The binder covers a surface formed by an alanine-rich helix, a neighbouring strand and the adjoining loops of a glutaredoxin domain-containing protein from the Terrabacteria group. It is an antibody Fv with two chains, VH and VL. All structures and outcomes here come from computer predictions, not from measurements.

Target: MQLGPVITMFGRTRYCPDVTRARTRLAEHGLTWIEHDVEADPSAAERMRALTGRSNVPTLLIGEAVLVEPSVAAIDATLDAAGLLHDQGTARIEPS

Starting design: VH: EVQLVESGGGLIQPGGSLRLSCAASGLDLEDNLLSWVRQAPGKGLEWVSVLLAELVSYYAGSVKGRFTISRDNSKNTLYLQMNSLRAEDTAVYYCARDRGRRGMDVWGQGTTVTVSS VL: DIQMTQSPSSLSASVGDRVTITCRASQSVYSRLNWYQQKPGKAPKLLIYAASSLQSGVPSRFSGSGSGTDFTLTISSLQPEDFATYYCQQERSIASITFGPGTKVDIK

Co-folded model of the target and the binder:
Amino acid sequence: MQLGPVITMFGRTRYCPDVTRARTRLAEHGLTWIEHDVEADPSAAERMRALTGRSNVPTLLIGEAVLVEPSVAAIDATLDAAGLLHDQGTARIEPS
Amino acid sequence: EVQLVESGGGLIQPGGSLRLSCAASGLDLEDNLLSWVRQAPGKGLEWVSVLLAELVSYYAGSVKGRFTISRDNSKNTLYLQMNSLRAEDTAVYYCARDRGRRGMDVWGQGTTVTVSS
Amino acid sequence: DIQMTQSPSSLSASVGDRVTITCRASQSVYSRLNWYQQKPGKAPKLLIYAASSLQSGVPSRFSGSGSGTDFTLTISSLQPEDFATYYCQQERSIASITFGPGTKVDIK
Repeated sequence: MQLGPVITMFGRTRYCPDVTRARTRLAEHGLTWIEHDVEADPSAAERMRALTGRSNVPTLLIGEAVLVEPSVAAIDATLDAAGLLHDQGTARIEPS
Repeated sequence: EVQLVESGGGLIQPGGSLRLSCAASGLDLEDNLLSWVRQAPGKGLEWVSVLLAELVSYYAGSVKGRFTISRDNSKNTLYLQMNSLRAEDTAVYYCARDRGRRGMDVWGQGTTVTVSS
Repeated sequence: DIQMTQSPSSLSASVGDRVTITCRASQSVYSRLNWYQQKPGKAPKLLIYAASSLQSGVPSRFSGSGSGTDFTLTISSLQPEDFATYYCQQERSIASITFGPGTKVDIK
């Protein structure tokens, strides 16, 4: 079970290299996420546009952070800021 | 070769505004994180701000609400918009590539901001 | 906020001396502690990251140790070019970064 902020991804099931990169990086950290297909779900597309002003996928929500088409560096830094990474690069919330 | 070059410093009166630029070469801002770090005369280093993504930024408490970090990917340039400037904002302002756990490994030479009546 | 202190604030040493600088955080930063060197009129230069990892191109006479709240930078044999101010910097979170106040090293 993942402790800490829920991760949400707005993506699409149809192949997209950028969405695949985001999924791969989250999986490399051992994280789980909620994924919405913006092509299959108009309400998800609308929610993404309301949050970002854009239609671009992938869009990640990590805590309060909204990442539009993020680089791996931006994903990692945002996960780190949210307490989802530890010194070893493993995906966990620091015990307190 | 990775280089960062800051510009836009100068003399400004309290309450004024100034925009600093950091032009990057040898790296793409879209794929890298940059921070602003400042140093008042004769004082130590103070972190100011980092831009993680277009909509994700963080600020030191001393500048929050007054400073805004941004970038223009087409110009490969980072900006720091400084409003409501105070005398204590007088410093050399550096931009630096922020590798997170690997530290800030590339620095510019800085640009000087002087806030004085 | 995480407060950082450094000790000593300044020191004088001879070429060849072993120099030790300490850094203390007000709460655990794990191993998220970096060390920088700054010479007068120049930008800082990264020496050590993740408490003990030597940055590429940095001489092996520099080393770092510690974890949690207490950290040490060691220069095993001080050289003339090591005249500088040394800063520790915590990055427990990239959202909140703090530098120590610095340790000035003067070479006799």

Numbering runs sequentially along each chain, not by an antibody scheme. Binder residues are marked VH or VL, and unmarked residues belong to the target. Each design is built on, and compared with, the best so far, called the working design.

## Design 1: VH L52I

Is VH L52I, in CDR-H2, likely to strengthen binding?

Result: Yes, the predicted gain is large. Leucine rests against A77 and T78 on the helix, while isoleucine meets A74 and A77. The two side chains are the same size, so isoleucine's earlier branch probably fits these alanines better. The substitution is kept.

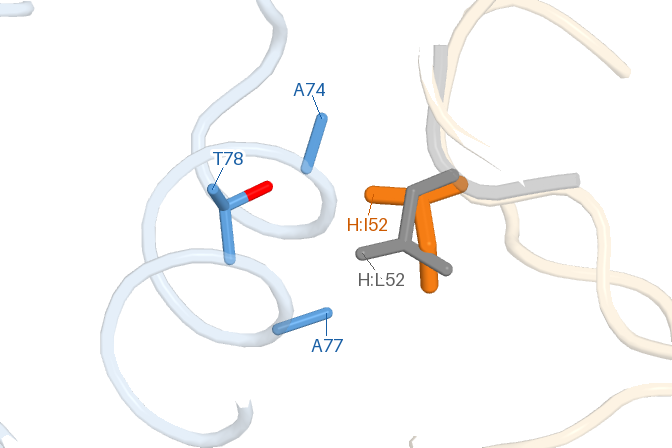
VH L52I beside A74, A77 and T78, with the old side chain gray, the new one orange and target residues blue. Dashes in these pictures mark polar contacts in a single prediction; the description keeps to bonds found in a majority of the models.

## Design 2: VH I52V, VL I94M

Does pairing VH I52V with VL I94M, in CDR-L3, hurt binding?

Result: Yes, predicted binding suffers. Valine still touches A74 and A77, and methionine keeps the contact with A77, so the contacts do not explain the loss. Neither substitution can be blamed alone, and both are dropped.

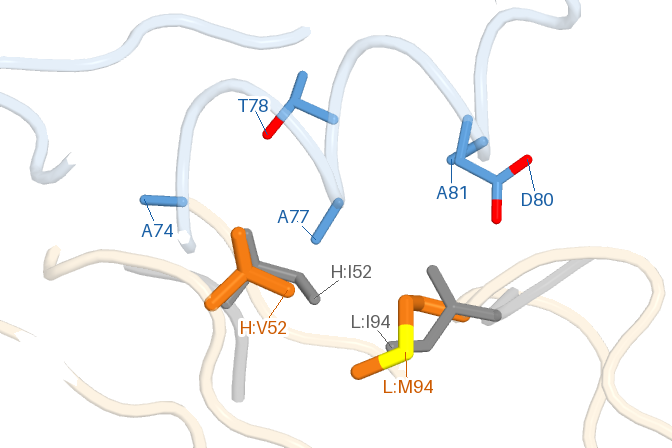
VH I52V and VL I94M near A74, A77, D80 and A81.

## Design 3: VH I52L, VH L55M

With only VH I52L and VH L55M changed, would binding remain the same?

Result: No, it is predicted to decrease. Methionine lies against the strand's V66, as leucine does, while VH 52 gives up A74 for T78. Undoing the first substitution is a plausible cause. The working design stands.

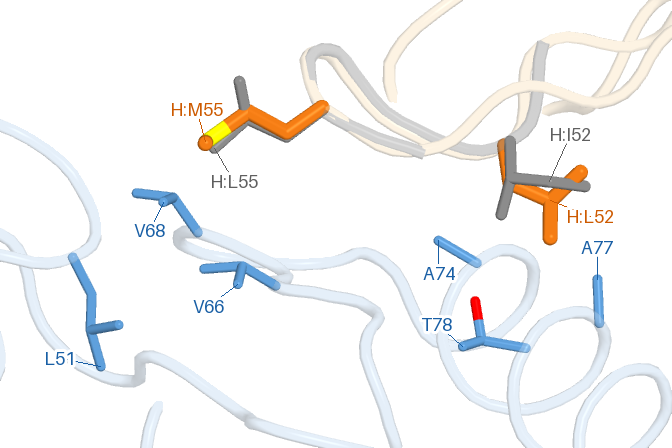
VH I52L and VH L55M near V66, A74, A77 and T78.

## Design 4: VH G100V, VH R101G

Suppose VH G100V and VH R101G enter CDR-H3. What happens to binding?

Result: It is expected to improve. Valine reaches A77, D80 and I93, where glycine has no lasting contact, while removing arginine costs salt bridges to D80 and D87. The binder also shifts: VH L33 meets A77, and the backbones of VH E30 and VL I94 hydrogen-bond to S71 and D80, respectively. These gains may outweigh the lost charge pairing. Both substitutions carry forward.

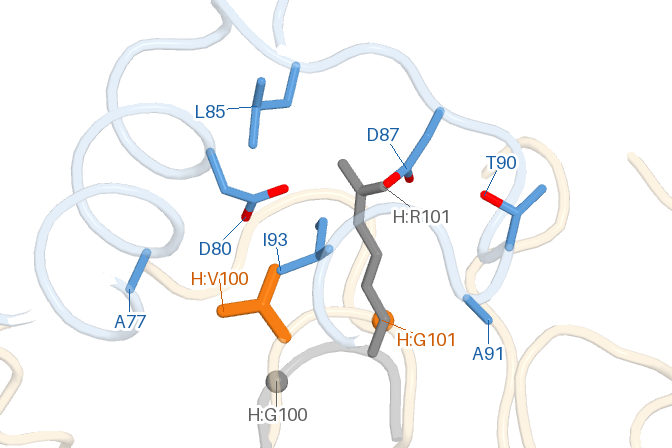
VH G100V and VH R101G near A77, D80, D87 and I93.

## Design 5: VH Y58G

What's the verdict on VH Y58G, in CDR-H2?

Result: Unfavourable, with weaker predicted binding. Tyrosine covers A81, which glycine cannot reach. VL I94 and VL A95 lose touch with A81 too, suggesting that the ring supports a patch shared by both chains. Tyrosine stays.

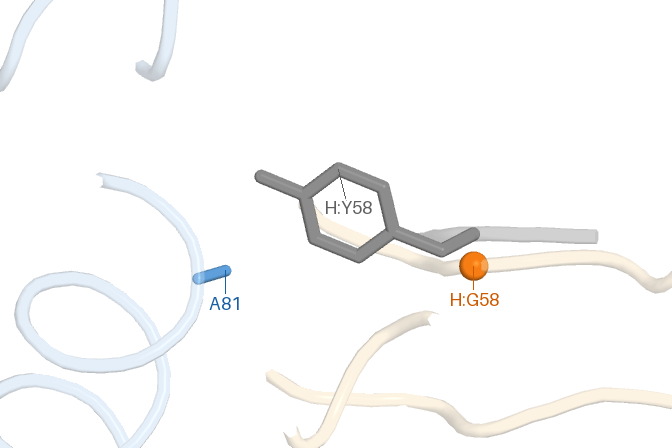
VH Y58G beside A81.

## Design 6: VH V100M

Is VH V100M likely to strengthen binding?

Result: Yes, modelled binding improves. Methionine retains valine's contacts with A77, D80 and I93 and adds D76. Its longer, flexible side chain probably covers more of the helix. It joins the working design.

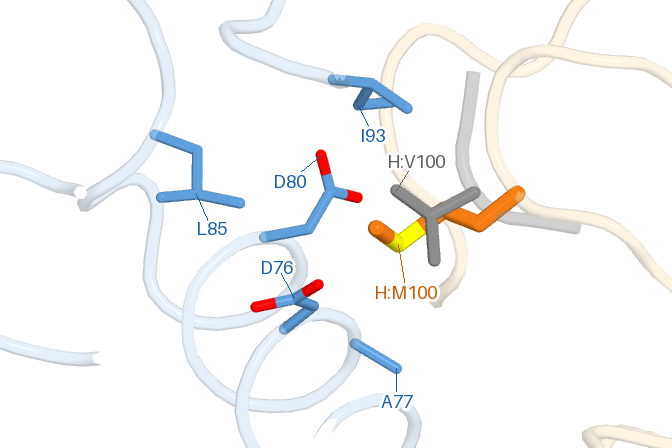
VH V100M among D76, A77, D80 and I93.

## Design 7: VH L33R

Does VH L33R, in CDR-H1, hurt binding?

Result: Yes, predicted binding suffers badly. Leucine sits against A77, whose methyl group offers nothing to balance a charge. That may be the problem, but the arginine variant cannot be placed reliably on the target, so its contacts are unknown. Leucine stays.

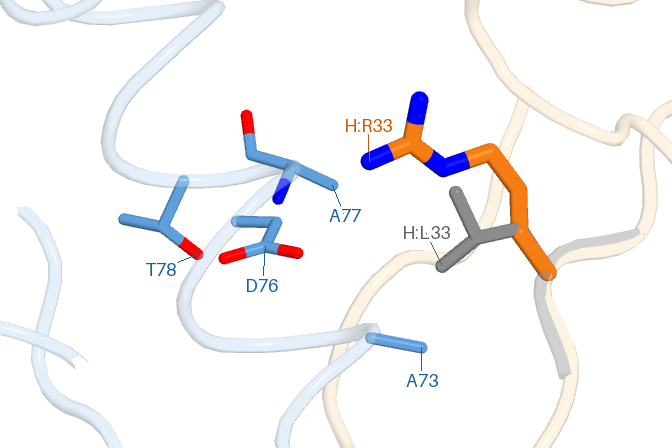
VH L33R, overlaid on the earlier design's pose, near A73, D76, A77 and T78.

## Design 8: VH I52L, VH V56L

If VH I52L and VH V56L were the only differences, would binding hold steady?

Result: No, it is predicted to fall sharply. VH 52 again trades A74 for T78. Leucine at VH 56 keeps A65 and L67 but also reaches T78, and VH L55 loses V66. Crowding around T78 may disturb the loop's fit along the strand. Neither substitution is kept.

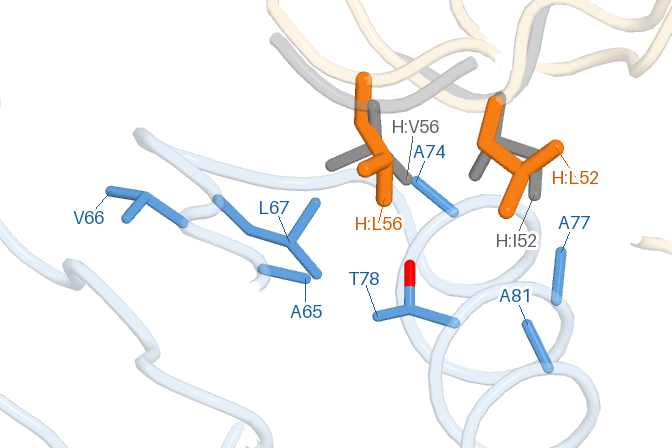
VH I52L and VH V56L near A65, V66, L67, A74 and T78.

## Design 9: VL Y30H

Suppose CDR-L1 carries VL Y30H. How does binding respond?

Result: Little change is predicted. Tyrosine touches G89, while histidine touches its neighbour Q88, apparently an even exchange along this loop. The working design keeps tyrosine.

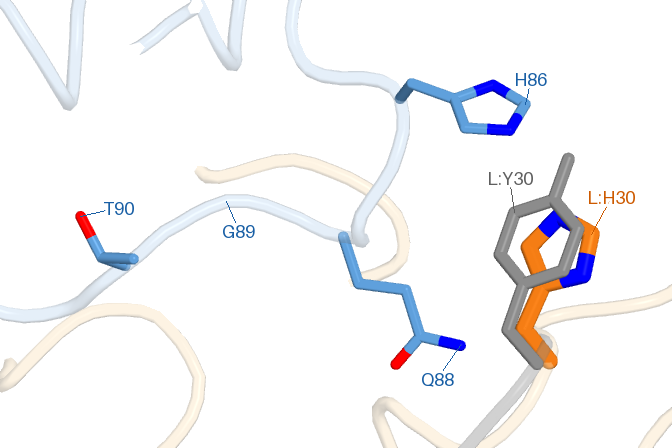
VL Y30H beside H86, Q88, G89 and T90.

## Design 10: VL S31T

What's the verdict on VL S31T, also in CDR-L1?

Result: Neutral, with computed binding about the same. Serine has no consistent partner, whereas threonine hydrogen-bonds to the G89 backbone. That bond may merely replace one with water. The substitution is not adopted.

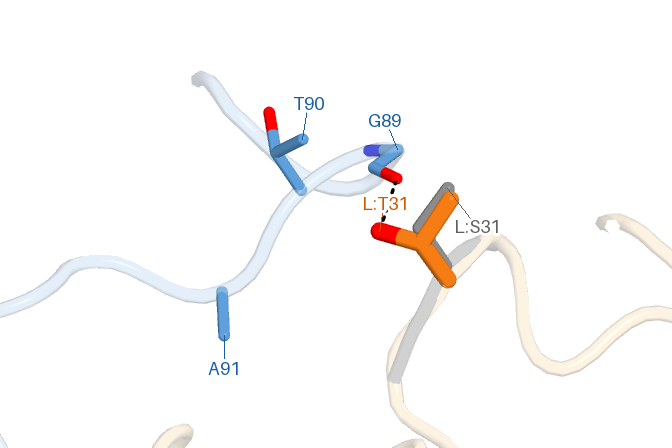
VL S31T beside G89, T90 and A91.

## Design 11: VH L33Y, VL I94L

Are VH L33Y and VL I94L together likely to strengthen binding?

Result: No, they are predicted to weaken it greatly. Tyrosine keeps A77, touches A73 and hydrogen-bonds to its backbone, while VH R102 gains contact with the target's E94. Leucine at VL 94 keeps A77 and the backbone bond to D80, but no longer nestles against D80 and A81. Lost packing or the ring's bulk could be responsible. Despite the new contacts, both are dropped.

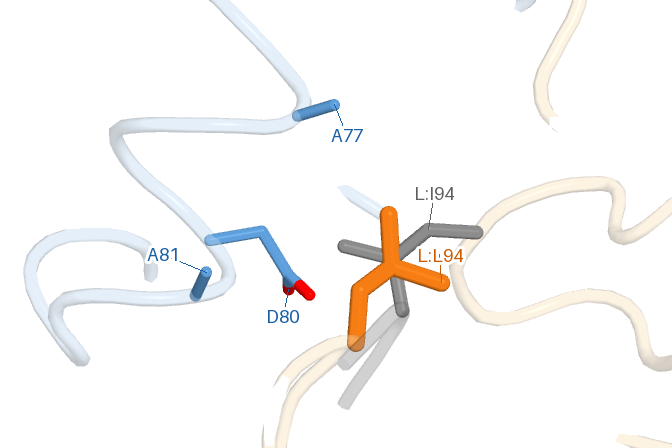
VL I94L beside A77, D80 and A81.

## Design 12: VH E30Y, VH G101K

Does combining VH E30Y, in CDR-H1, with VH G101K hurt binding?

Result: No, it is predicted to help. Glutamate offers only a backbone hydrogen bond to S71. Tyrosine keeps this, lies against P70 and S71, and hydrogen-bonds to R21 and the backbone of E69, P70 and S71. Where glycine just grazes I93, lysine forms a salt bridge with D87, although VH E54 loses its bridge to the target's R54. Either substitution could drive the gain, and both carry forward.

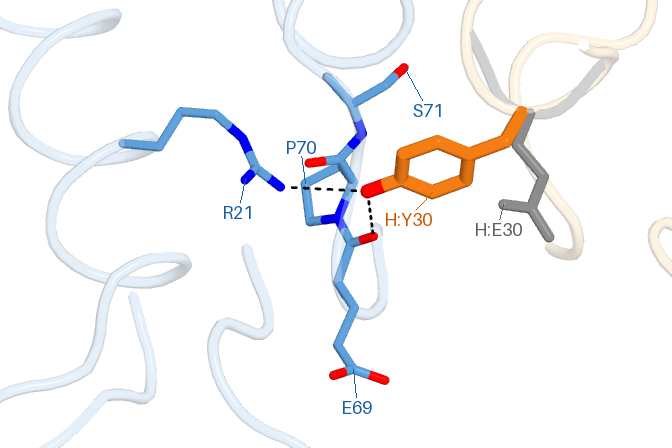
VH E30Y among R21, E69, P70 and S71.

## Design 13: VH A53R

With VH A53R as the sole difference, would binding remain the same?

Result: No, a large decrease is predicted. This CDR-H2 alanine only brushes L67 and A74. Arginine presses against both and hydrogen-bonds to the V68 and E69 backbone, while VH Y30 loses its bond to P70. Fitting a bulky charged group here probably costs more than the new bonds return. Alanine stays.

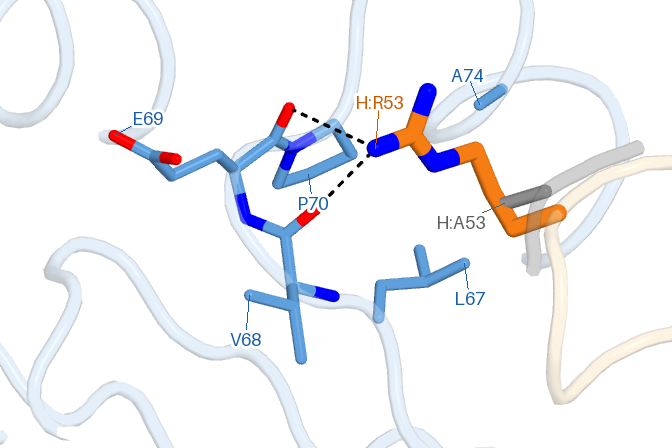
VH A53R among L67, V68, E69, P70 and A74.

## Design 14: VL Y30K

Suppose VL Y30K is introduced. What happens to binding?

Result: Hardly any change is expected. Tyrosine now rests on Q88, and lysine finds no stable contact. Together with the histidine result, this suggests that the side chain contributes little. The working design is unchanged.

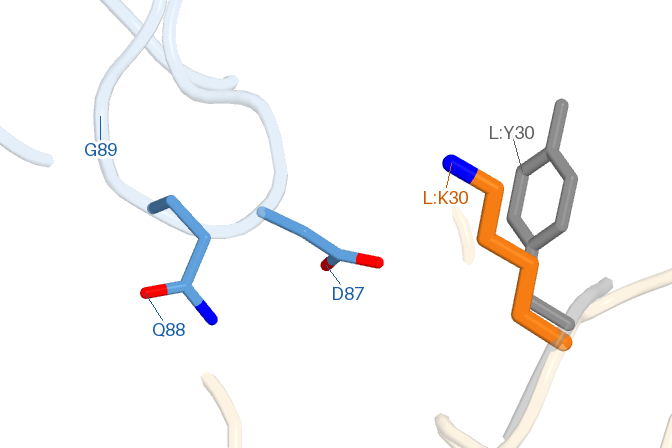
VL Y30K beside D87, Q88 and G89.

## Design 15: VL S93D, VL I94N

What's the verdict on VL S93D with VL I94N?

Result: Strongly unfavourable for predicted binding. Aspartate, like serine, only skims the target, but it brings a negative charge near D80. Asparagine hydrogen-bonds to the A77 backbone, giving up isoleucine's packing across A77, D80 and A81 and the backbone bond to D80. VL A95 also loses A81. Lost nonpolar contact and charge repulsion may both contribute, and the pair is discarded.

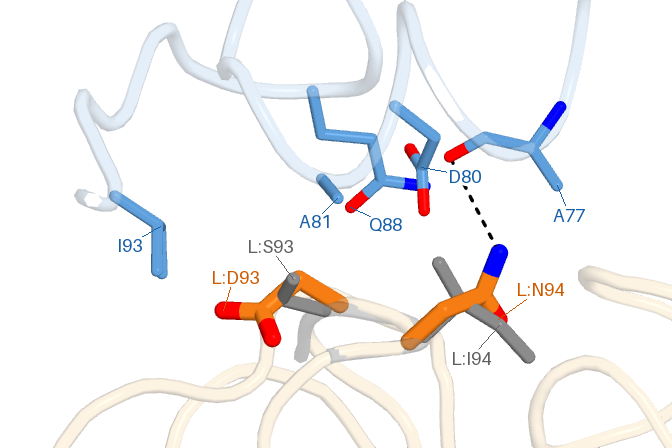
VL S93D and VL I94N near A77, D80, A81 and Q88.

## Design 16: VH Y30F, VH I52F

Are VH Y30F and VH I52F likely to strengthen binding?

Result: No, the pair is predicted to be neutral. Phenylalanine at VH 30 retains only the packing and backbone bond with S71. At VH 52, the ring leaves A74 and spans A77, T78 and A81, while VH Y58, VL I94 and VL A95 lose A81. Its broad coverage may offset the losses, but the two effects cannot be separated. Neither is adopted.

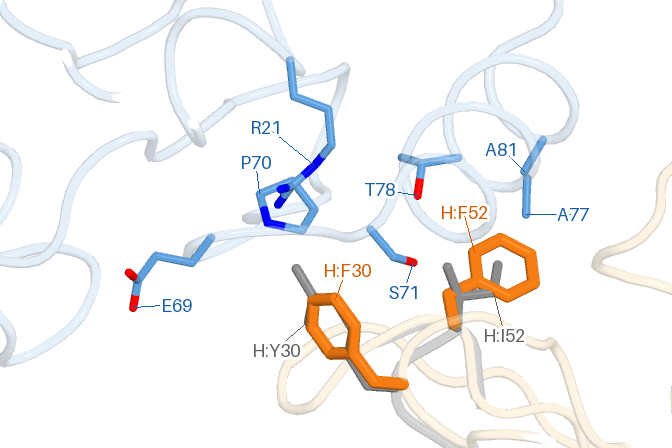
VH Y30F and VH I52F near R21, P70, S71, A77, T78 and A81.

## What this target wants

The best design overall is design 12, with far stronger predicted binding than the start and a confidently modelled interface. It carries VH E30Y, VH L52I, VH G100M and VH R101K, with VL unchanged.

Final design: VH: EVQLVESGGGLIQPGGSLRLSCAASGLDLYDNLLSWVRQAPGKGLEWVSVLIAELVSYYAGSVKGRFTISRDNSKNTLYLQMNSLRAEDTAVYYCARDRMKRGMDVWGQGTTVTVSS VL: DIQMTQSPSSLSASVGDRVTITCRASQSVYSRLNWYQQKPGKAPKLLIYAASSLQSGVPSRFSGSGSGTDFTLTISSLQPEDFATYYCQQERSIASITFGPGTKVDIK

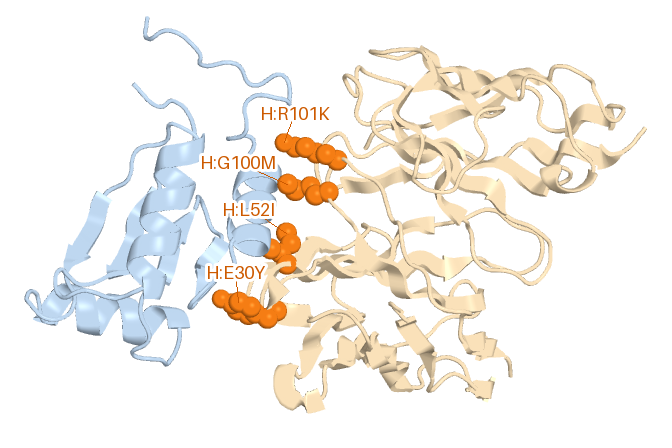
The final complex, with the target pale blue, the binder pale orange and side chains that differ from the start as orange spheres.

The predictions favor closely fitting nonpolar side chains over the helix alanines A74, A77 and A81. The clearest evidence comes from single substitutions: isoleucine over leucine at VH 52, methionine over valine at VH 100, leucine over arginine at VH 33, and tyrosine over glycine at VH 58. VL I94 belongs to the same patch, and every design replacing it fares worse, though always alongside another substitution. VH L55 and VH V56 extend the nonpolar cover to the strand.

Around this core, the favored design places polar partners: VH Y30 at R21 and the E69 to S71 loop, and VH K101 at D87, a pair whose predicted benefit is seen only jointly. VL R32 forms a salt bridge with D80 but is never varied. VL 30 and VL 31 tolerate the substitutions tried.

The predictions argue against arginine at VH 33 or VH 53, and against the pairings of VH L33Y with VL I94L, VH I52L with VH V56L, and VL S93D with VL I94N. On this surface, an added hydrogen bond appears to be poor compensation for disturbing the nonpolar fit.